The target was a four-helix bundle copper-binding protein from the PVC group: MIGAHPKKPIFKQDALENLIDTLYECSEACNTCADACLGEKDVNNVVRCIRTCIDCTDICQTTARASSRQTEVDPEILRALVQACRTACESCASECDKHSAHMDHCRICAEVCRRCADTCHSFMI

The starting design was an 86-residue minibinder: MEELSEEERREEERREFERRVRFERSYIRRRRDHYRRWLRRELAEYPENYPFQRRLIRRRYRRGMRFLRRLREAVRERVREFYANQ

Structure prediction before any mutation:
């Protein structure tokens, strides 16, 4: 996708493509985890996990969409979004880990969120 | 409250484990069917002369299915481990 854009990207193409793919993967995982949590017998036990997953879903998707645009890029805005993603993914992973022993969707979501947080960190260095 | 016998505890644990597995398998099936219906609807909205939009739709579908495959494998492993320890 990025390689077909008419203007040259400001960031390294491979790093940007990896970031975008990872953000969309994390967004989809968090959305599915939140939905699976809504199906739990005791939803009150996972309300915080649901909320954290919903926030992480939205933040990662927004950042992936912004990162995909190649014209008139504002690097300060993009870095702020990526930093917000790292924070949201770390918080989501931590919250999901509280349930990972018995809820496989939470364990898998936490793993995806940790990978995403690492990708965000590496992109900002 | 009086404690359950060891046999009653093991039976209750087995019933709860099996309930959890049924829930997880049912959820995976329902979510997979949702993704499949969603894919058909989205591709119907973008005919084959819209290859960029169709590629984005298929990529989202694959991401969702990847999560479900991981979840299905996790359930299989948990089932293997539970009955290996019976």
């Amino acid at each position: 996708m990025i390689g077909a854009h008419p203007k040259k990207p400001i960031f390294k193409q491979d790093a940007l493509e990896n970031l975008i793919d990872t953000l969309y993967e994390c967004s989809e995982a968090c959305n599915t985890c939140a939905d699976a949590c809504l199906g739990e017998k005791d939803v009150n036990n996972v309300v915080r996990c649901i909320r954290t997953c919903i926030d992480c879903t939205d933040i990662c998707q927004t950042t992936a969409r912004a990162s995909s645009r190649q014209t008139e890029v504002d690097p300060e805005i993009l870095r702020a979004l990526v930093q917000a993603c790292r924070t949201a993914c770390e918080s989501c992973a931590s919250e999901c880990d509280k349930h990972s022993a018995h809820m496989d969707h939470c364990r898998i979501c936490a793993e995806v969120c940790r990978r995403c947080a690492d990708t965000c960190h590496s992109f900002m260095i | 409250m009086e404690e359950l016998s060891e046999e009653e505890r093991r039976e209750e644990e087995r019933r709860e484990f099996e309930r959890r597995v049924r829930f997880e398998r049912s959820y995976i099936r329902r979510r997979r069917d949702h993704y499949r219906r969603w894919l058909r609807r989205e591709l119907a909205e973008y005919p084959e002369n819209y290859p960029f939009q169709r590629r984005l739709i298929r990529r989202r579908y694959r991401r969702g299915m990847r999560f479900l495959r991981r979840l299905r494998e996790a359930v299989r492993e948990r089932v293997r481990e539970f009955y290996a320890n019976q």

The site was a mostly helical, acidic face of the target, where Glu25, Glu28, Asp35, Glu40, Asp104 and Glu111 surrounded a less polar patch formed by Ala29, Thr32, Ala36, His105 and Ile108. The binder laid two arginine-rich helices against it, pairing arginines with the carboxylates and resting Tyr27, Phe67 and Leu71 on the patch. None of these binders was made or assayed, so all structures and outcomes are predictions. Each variant was built on the best design up to that point, the baseline.

Binding was first modelled for Tyr35Gln, and the result was a loss relative to the starting design. On helix 1, the binder's tyrosine had leaned on target Glu28 and hydrogen-bonded to both Glu28 and Thr32. Glutamine only grazed Glu28, and the salt bridge from binder Arg60 to that residue also went. Polarity alone apparently could not replace the ring's reach and surface.

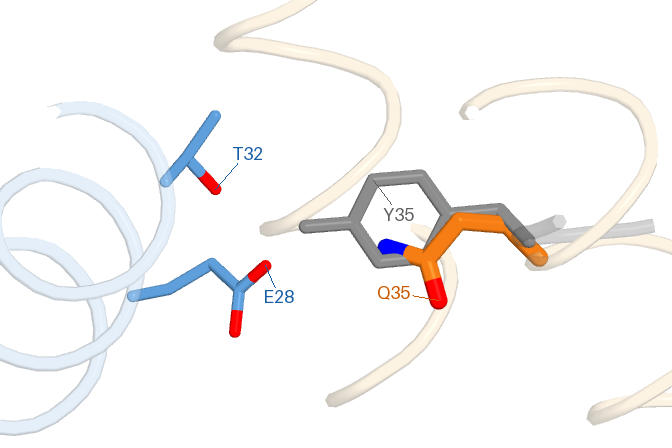
Tyr35Gln beside target Glu28 and Thr32, with the old side chain gray, the new one orange and target residues blue. Each close-up shows one of several predicted models, with close polar atoms joined by dashes; the text counts only contacts that most of the models share.

The Val75Trp mutation sharply reduced predicted affinity. The valine, on helix 2, had only brushed target Asp104, and with tryptophan the binder could not be placed reliably. There may have been no room for an indole, though the contacts did not establish that.

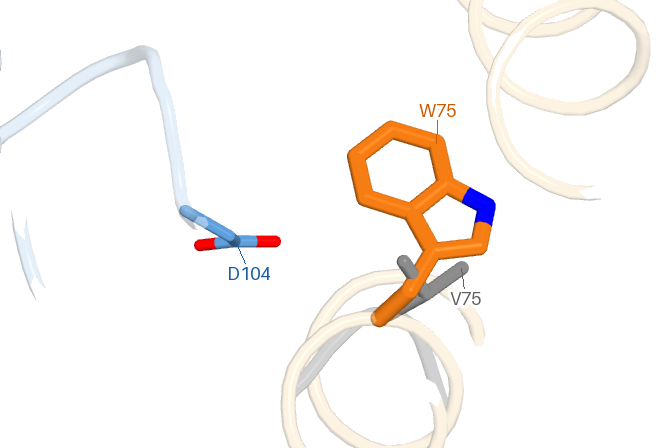
Val75Trp near target Asp104.

Modelling Tyr27Phe + Arg41Glu suggested better binding, and the pair became the baseline. Binder Phe27 gave up the tyrosine's hydrogen bonds to target Asp35 and the Thr32 backbone, but now packed against Thr32 as well as Asp35 and Ala36. Binder Arg31 and Phe67 also gained packing, on target Thr32 and Cys109 respectively. Binder position 41 had no lasting contact either way, so a snugger ring is a plausible explanation, but the mutations were not separated.

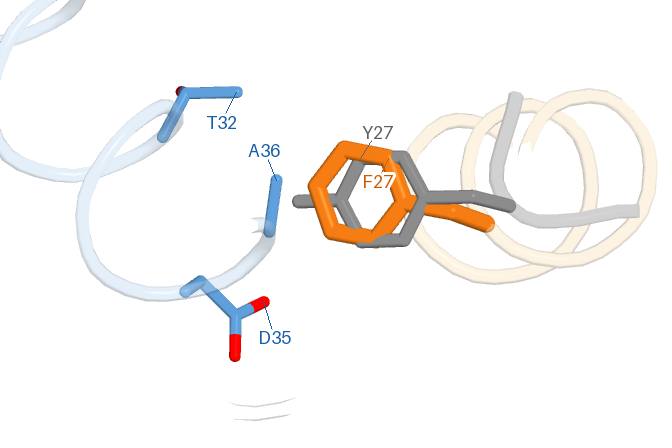
Tyr27Phe with target Thr32, Asp35 and Ala36.

Phe23Tyr seemed to leave predicted affinity about where it was, and the baseline stood. The phenylalanine had covered target Gly39 and Glu40. Tyrosine kept Gly39 and exchanged the Glu40 packing for a hydrogen bond to the target's Ala36 backbone, apparently an even trade.

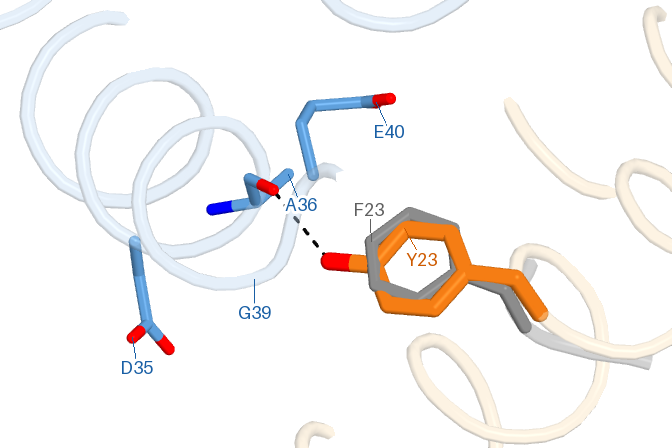
Phe23Tyr with target Asp35, Ala36, Gly39 and Glu40.

For Arg20Lys + Phe27Arg, the computed result was a large loss of binding. Binder Arg20 had paired with target Glu40 and touched Met103, while Phe27 lay over target Thr32, Asp35 and Ala36. No dependable complex emerged. Even on an acidic target, putting a charge where a ring had packed may cost more in desolvation than it returns.

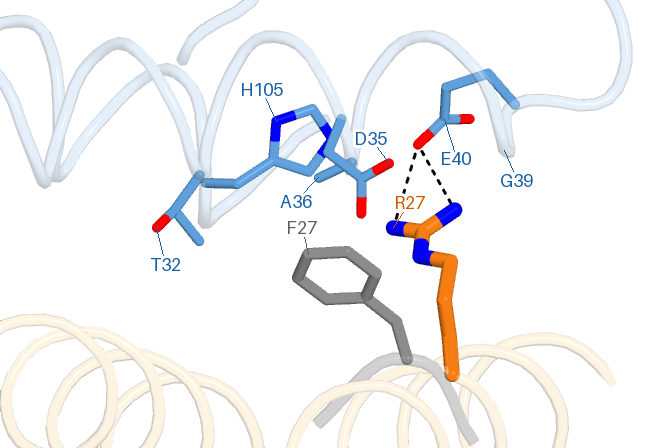
Phe27Arg among target Thr32, Asp35, Ala36 and their neighbours.

Arg19Tyr + Phe27Tyr + Arg31Glu + Tyr35Trp greatly weakened predicted affinity, leaving the binding mode unresolved. Tyrosine at binder position 27 had been tolerated at the start. A likelier culprit was Arg31Glu, which replaced the partner of target Asp35 and Thr32 with a side chain that Asp35 should repel, although the other mutations could have contributed.

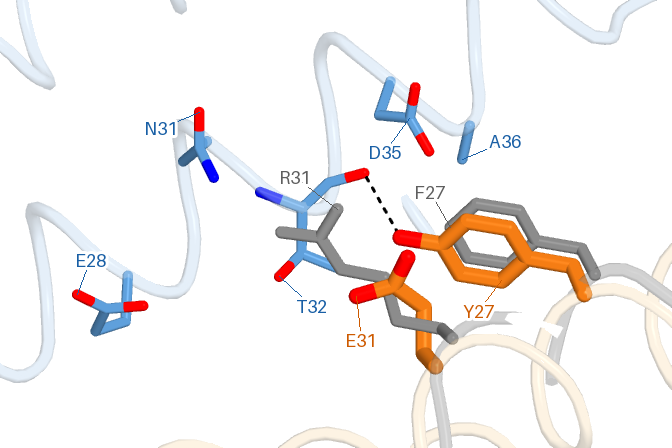
Phe27Tyr and Arg31Glu with target Glu28, Asn31, Thr32, Asp35 and Ala36.

Calculations on Phe23Leu + Arg31Glu + Arg59Lys + Phe67Leu pointed to much poorer binding, with no trustworthy placement. Besides repeating the charge reversal, this variant shortened binder Arg59, the partner of target Asp21, and removed two rings. Binder Phe67 had spanned target Ala29, Thr32, His105, Ile108 and Cys109, probably more surface than leucine could cover.

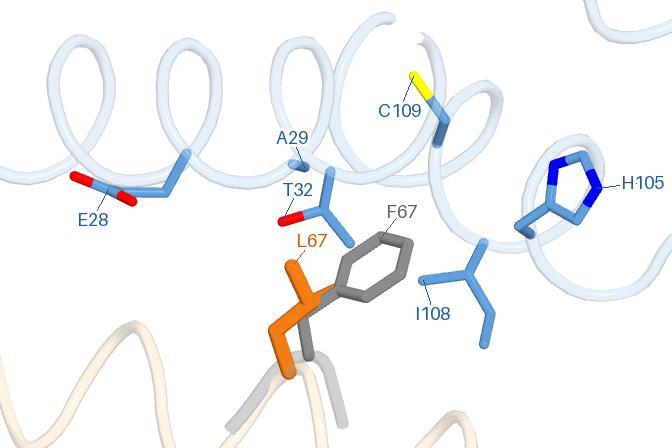
Phe67Leu with target Glu28, Ala29, Thr32, His105, Ile108 and Cys109.

Arg63His appeared to raise predicted affinity and was carried forward. The arginine had lain against target Tyr24, Glu25 and Glu28 without forming a salt bridge. Histidine kept that packing and hydrogen-bonded to both the side chain and backbone of target Asp21, while binder Leu56 and Arg60 settled onto target Tyr24. The compact ring presumably fitted well enough to outweigh a lost salt bridge between binder Arg66 and target Glu25.

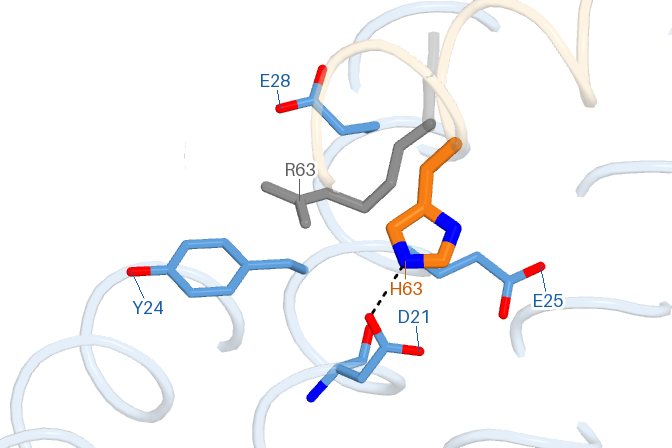
Arg63His with target Asp21, Tyr24, Glu25 and Glu28.

Modelled binding for Arg60Tyr + His63Leu + Phe67Ile + Ala74Ser fell far below the new baseline. There was no reliable structure to inspect, but tyrosine could not reproduce binder Arg60's salt bridge to target Glu28, nor leucine the hydrogen bonds to target Asp21. The binder's broad Phe67 ring was gone too, so the blame could not be apportioned.

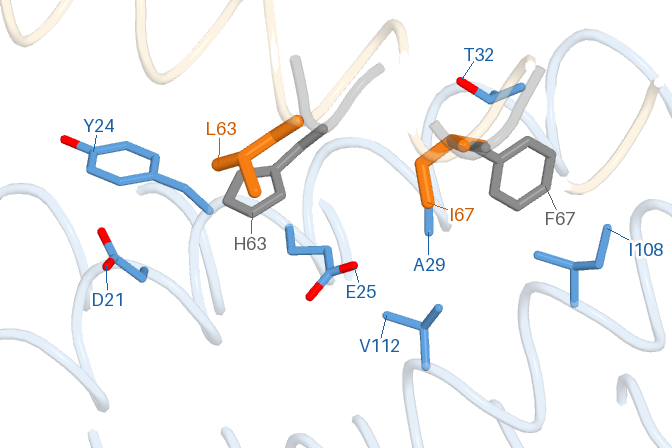
Phe67Ile and His63Leu with target residues including Asp21, Tyr24, Thr32 and Ile108.

The Arg31Met + Arg78Glu mutations cut predicted affinity severely, and the docking became uncertain. These binder arginines had formed salt bridges with target Asp35 and Asp104, respectively. Neutralizing one and reversing the other probably removed an anchor from each binder helix.

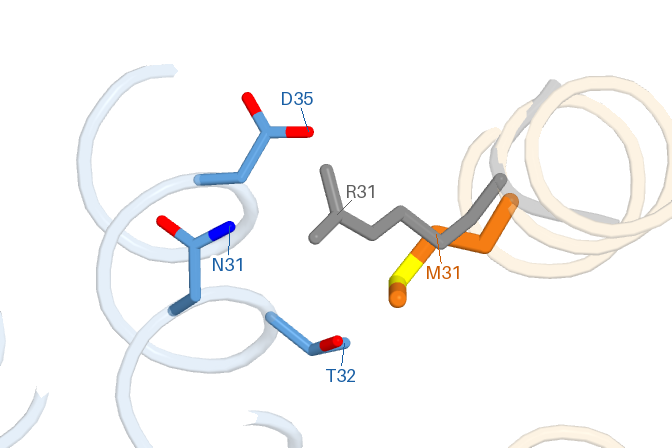
Arg31Met, overlaid on the earlier design's pose, with target Asn31, Thr32 and Asp35.

Predictions for Phe27Leu + Leu68Tyr suggested far weaker binding. Binder Leu68 had scarcely reached target Thr32, whereas tyrosine hydrogen-bonded to both Thr32 and Glu28. However, binder Leu27 held only target Ala36, Arg31 lost its bonds to target Thr32 and Asp35, and binder Tyr35 lost its bond to Thr32. The new contacts seem to have come at the expense of the existing network.

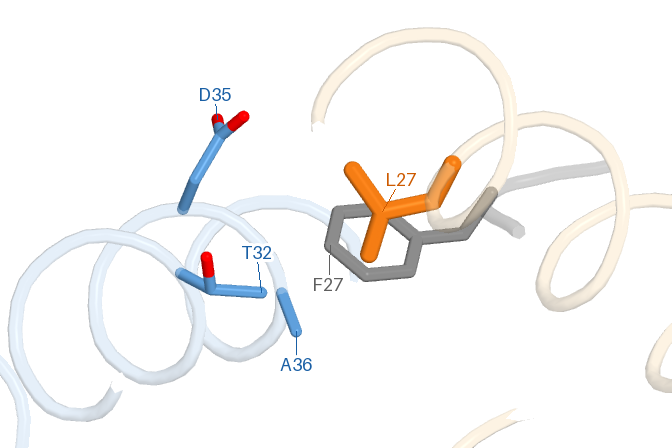
Phe27Leu with target Thr32, Asp35 and Ala36.

Tyr35Phe + Leu56Val + Gly64Leu + Ala74Ser seemed to leave computed affinity much lower. Binder Val56 still met target Tyr24, Leu64 packed on target Glu28, and Ser74 added hydrogen bonds to target Asp104 and Arg107. Without its hydroxyl, though, binder residue 35 lost all steady contact. That loss, or crowding where the glycine had been, may have outweighed the additions.

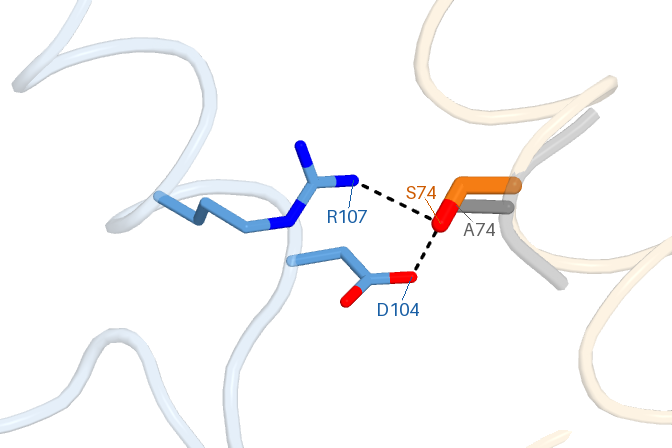
Ala74Ser with target Asp104 and Arg107.

When Glu16Ile + Phe23Tyr + Tyr35Met + Arg70Leu was examined, the prediction was a loss of binding. Binder Tyr23 again found the target's Ala36 backbone, but Met35 hardly touched target Glu28. The salt bridges from binder Glu16 to target Lys41 and from binder Arg70 to target Glu111 also vanished, although Leu70 stayed on target Ile108. Hydrophobic side chains were apparently poor substitutes for these polar links.

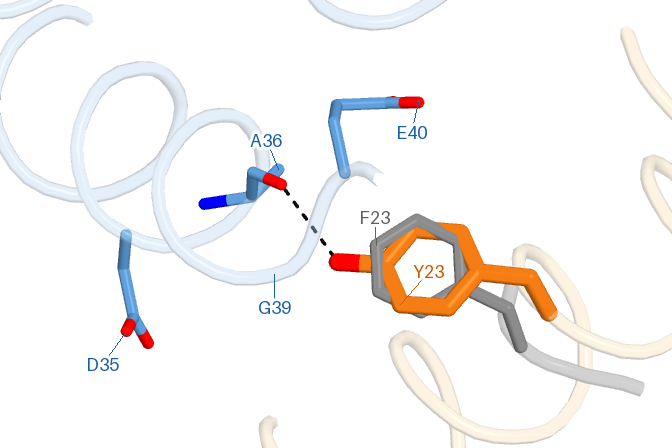
Phe23Tyr beside target Asp35, Ala36, Gly39 and Glu40.

Arg19Glu + Phe23Tyr + Leu56Ile + Leu71Trp enhanced predicted affinity and became the baseline. Binder Trp71 kept the leucine's contacts with target His105 and Ile108 but left Asp104 for Ala36, spanning two target helices. Binder Glu19 removed a positive charge near target Lys41, Tyr23 made its backbone hydrogen bond, and Ile56 stayed on target Tyr24. Binder Phe52 also gained contact with target Ser68. Since Phe23Tyr alone had been neutral earlier, better filling or reduced repulsion seemed likelier causes, though neither was isolated.

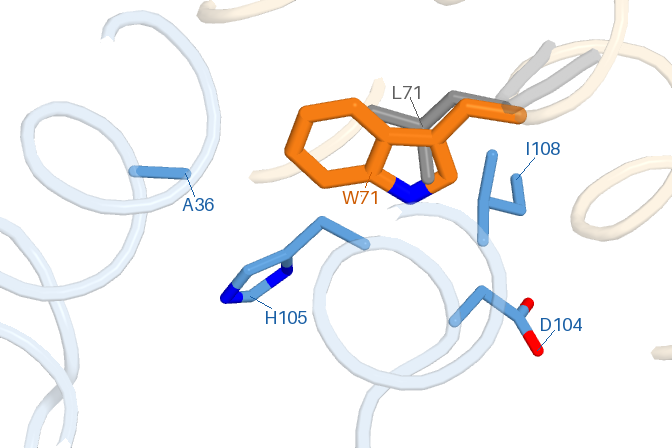
Leu71Trp with target Ala36, Asp104, His105 and Ile108.

Modelling Tyr23Trp + Glu41Arg suggested essentially unchanged binding, and the pair was not kept. Tryptophan traded the backbone hydrogen bond for wider packing over target Ala36, Gly39 and Glu40, while binder Phe27 slipped off target Thr32. Binder position 41 again made no persistent contact.

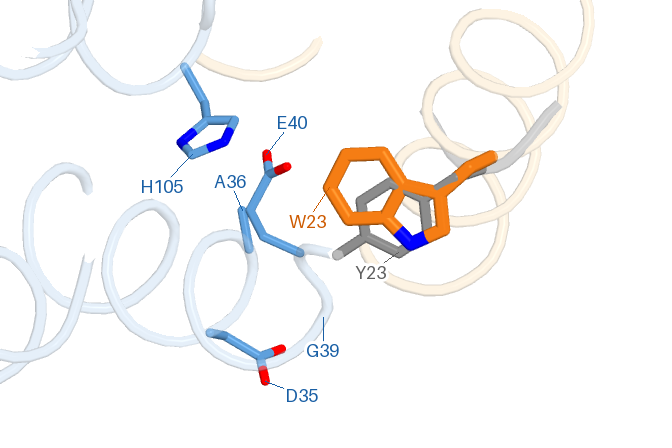
Tyr23Trp with target Asp35, Ala36, Gly39, Glu40 and His105.

Arg60Tyr + Arg78Trp appeared to leave predicted affinity far lower. Binder Tyr60 preserved packing on target Tyr24 and Glu28 and added a hydrogen bond to target Gln61, while Trp78 only skimmed target Asp104. The salt bridges to Glu28 and Asp104 were both gone, and aromatic bulk apparently could not compensate.

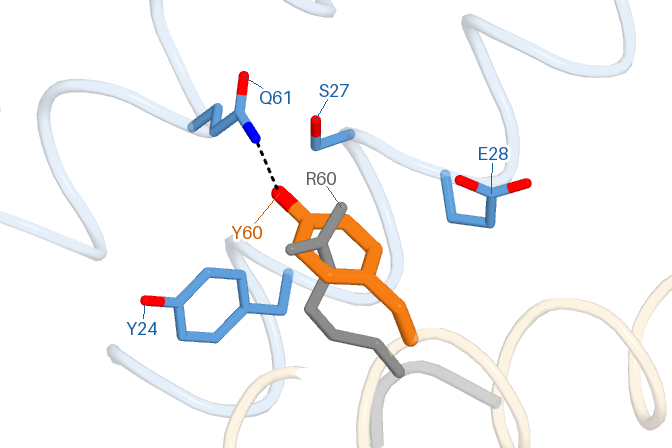
Arg60Tyr with target Tyr24, Ser27, Glu28 and Gln61.

The best design overall therefore carried Arg19Glu + Phe23Tyr + Tyr27Phe + Arg41Glu + Leu56Ile + Arg63His + Leu71Trp. It had a confidently modelled interface and was predicted to bind far better than the start.

Its sequence was: MEELSEEERREEERREFEERVRYERSFIRRRRDHYRRWLREELAEYPENYPFQRRIIRRRYRHGMRFLRRWREAVRERVREFYANQ

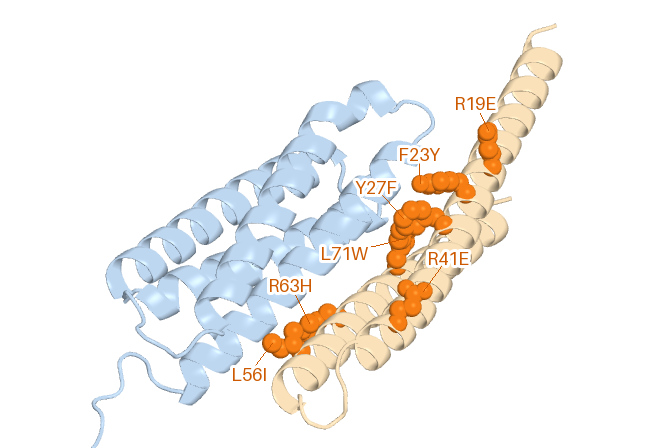
The final complex, with the target pale blue, the binder pale orange and side chains that differ from the start as orange spheres.

For this target, the predictions favored an aromatic core edged with positive charge. In the binder, that meant Phe27, Phe67 and Trp71 over the target patch around Thr32, Ala36, His105 and Ile108. Around them, arginines at binder positions 31, 60 and 78 paired with target Asp35, Glu28 and Asp104, supported by those at 20, 59 and 70. Most of these preferences rested on combined mutations. The cleanest evidence was for two polar rings, binder Tyr35 against target Glu28 and binder His63 against target Asp21. Binder position 23 was more permissive, accepting phenylalanine, tyrosine or tryptophan.

The predictions argued against replacing the binder's rings at 27 and 67 with aliphatic side chains, putting a charge at 27 or acids at 31 and 78, and introducing tryptophan at 75. They favored keeping the central salt bridges and hydrogen bonds intact over adding new contacts at their expense.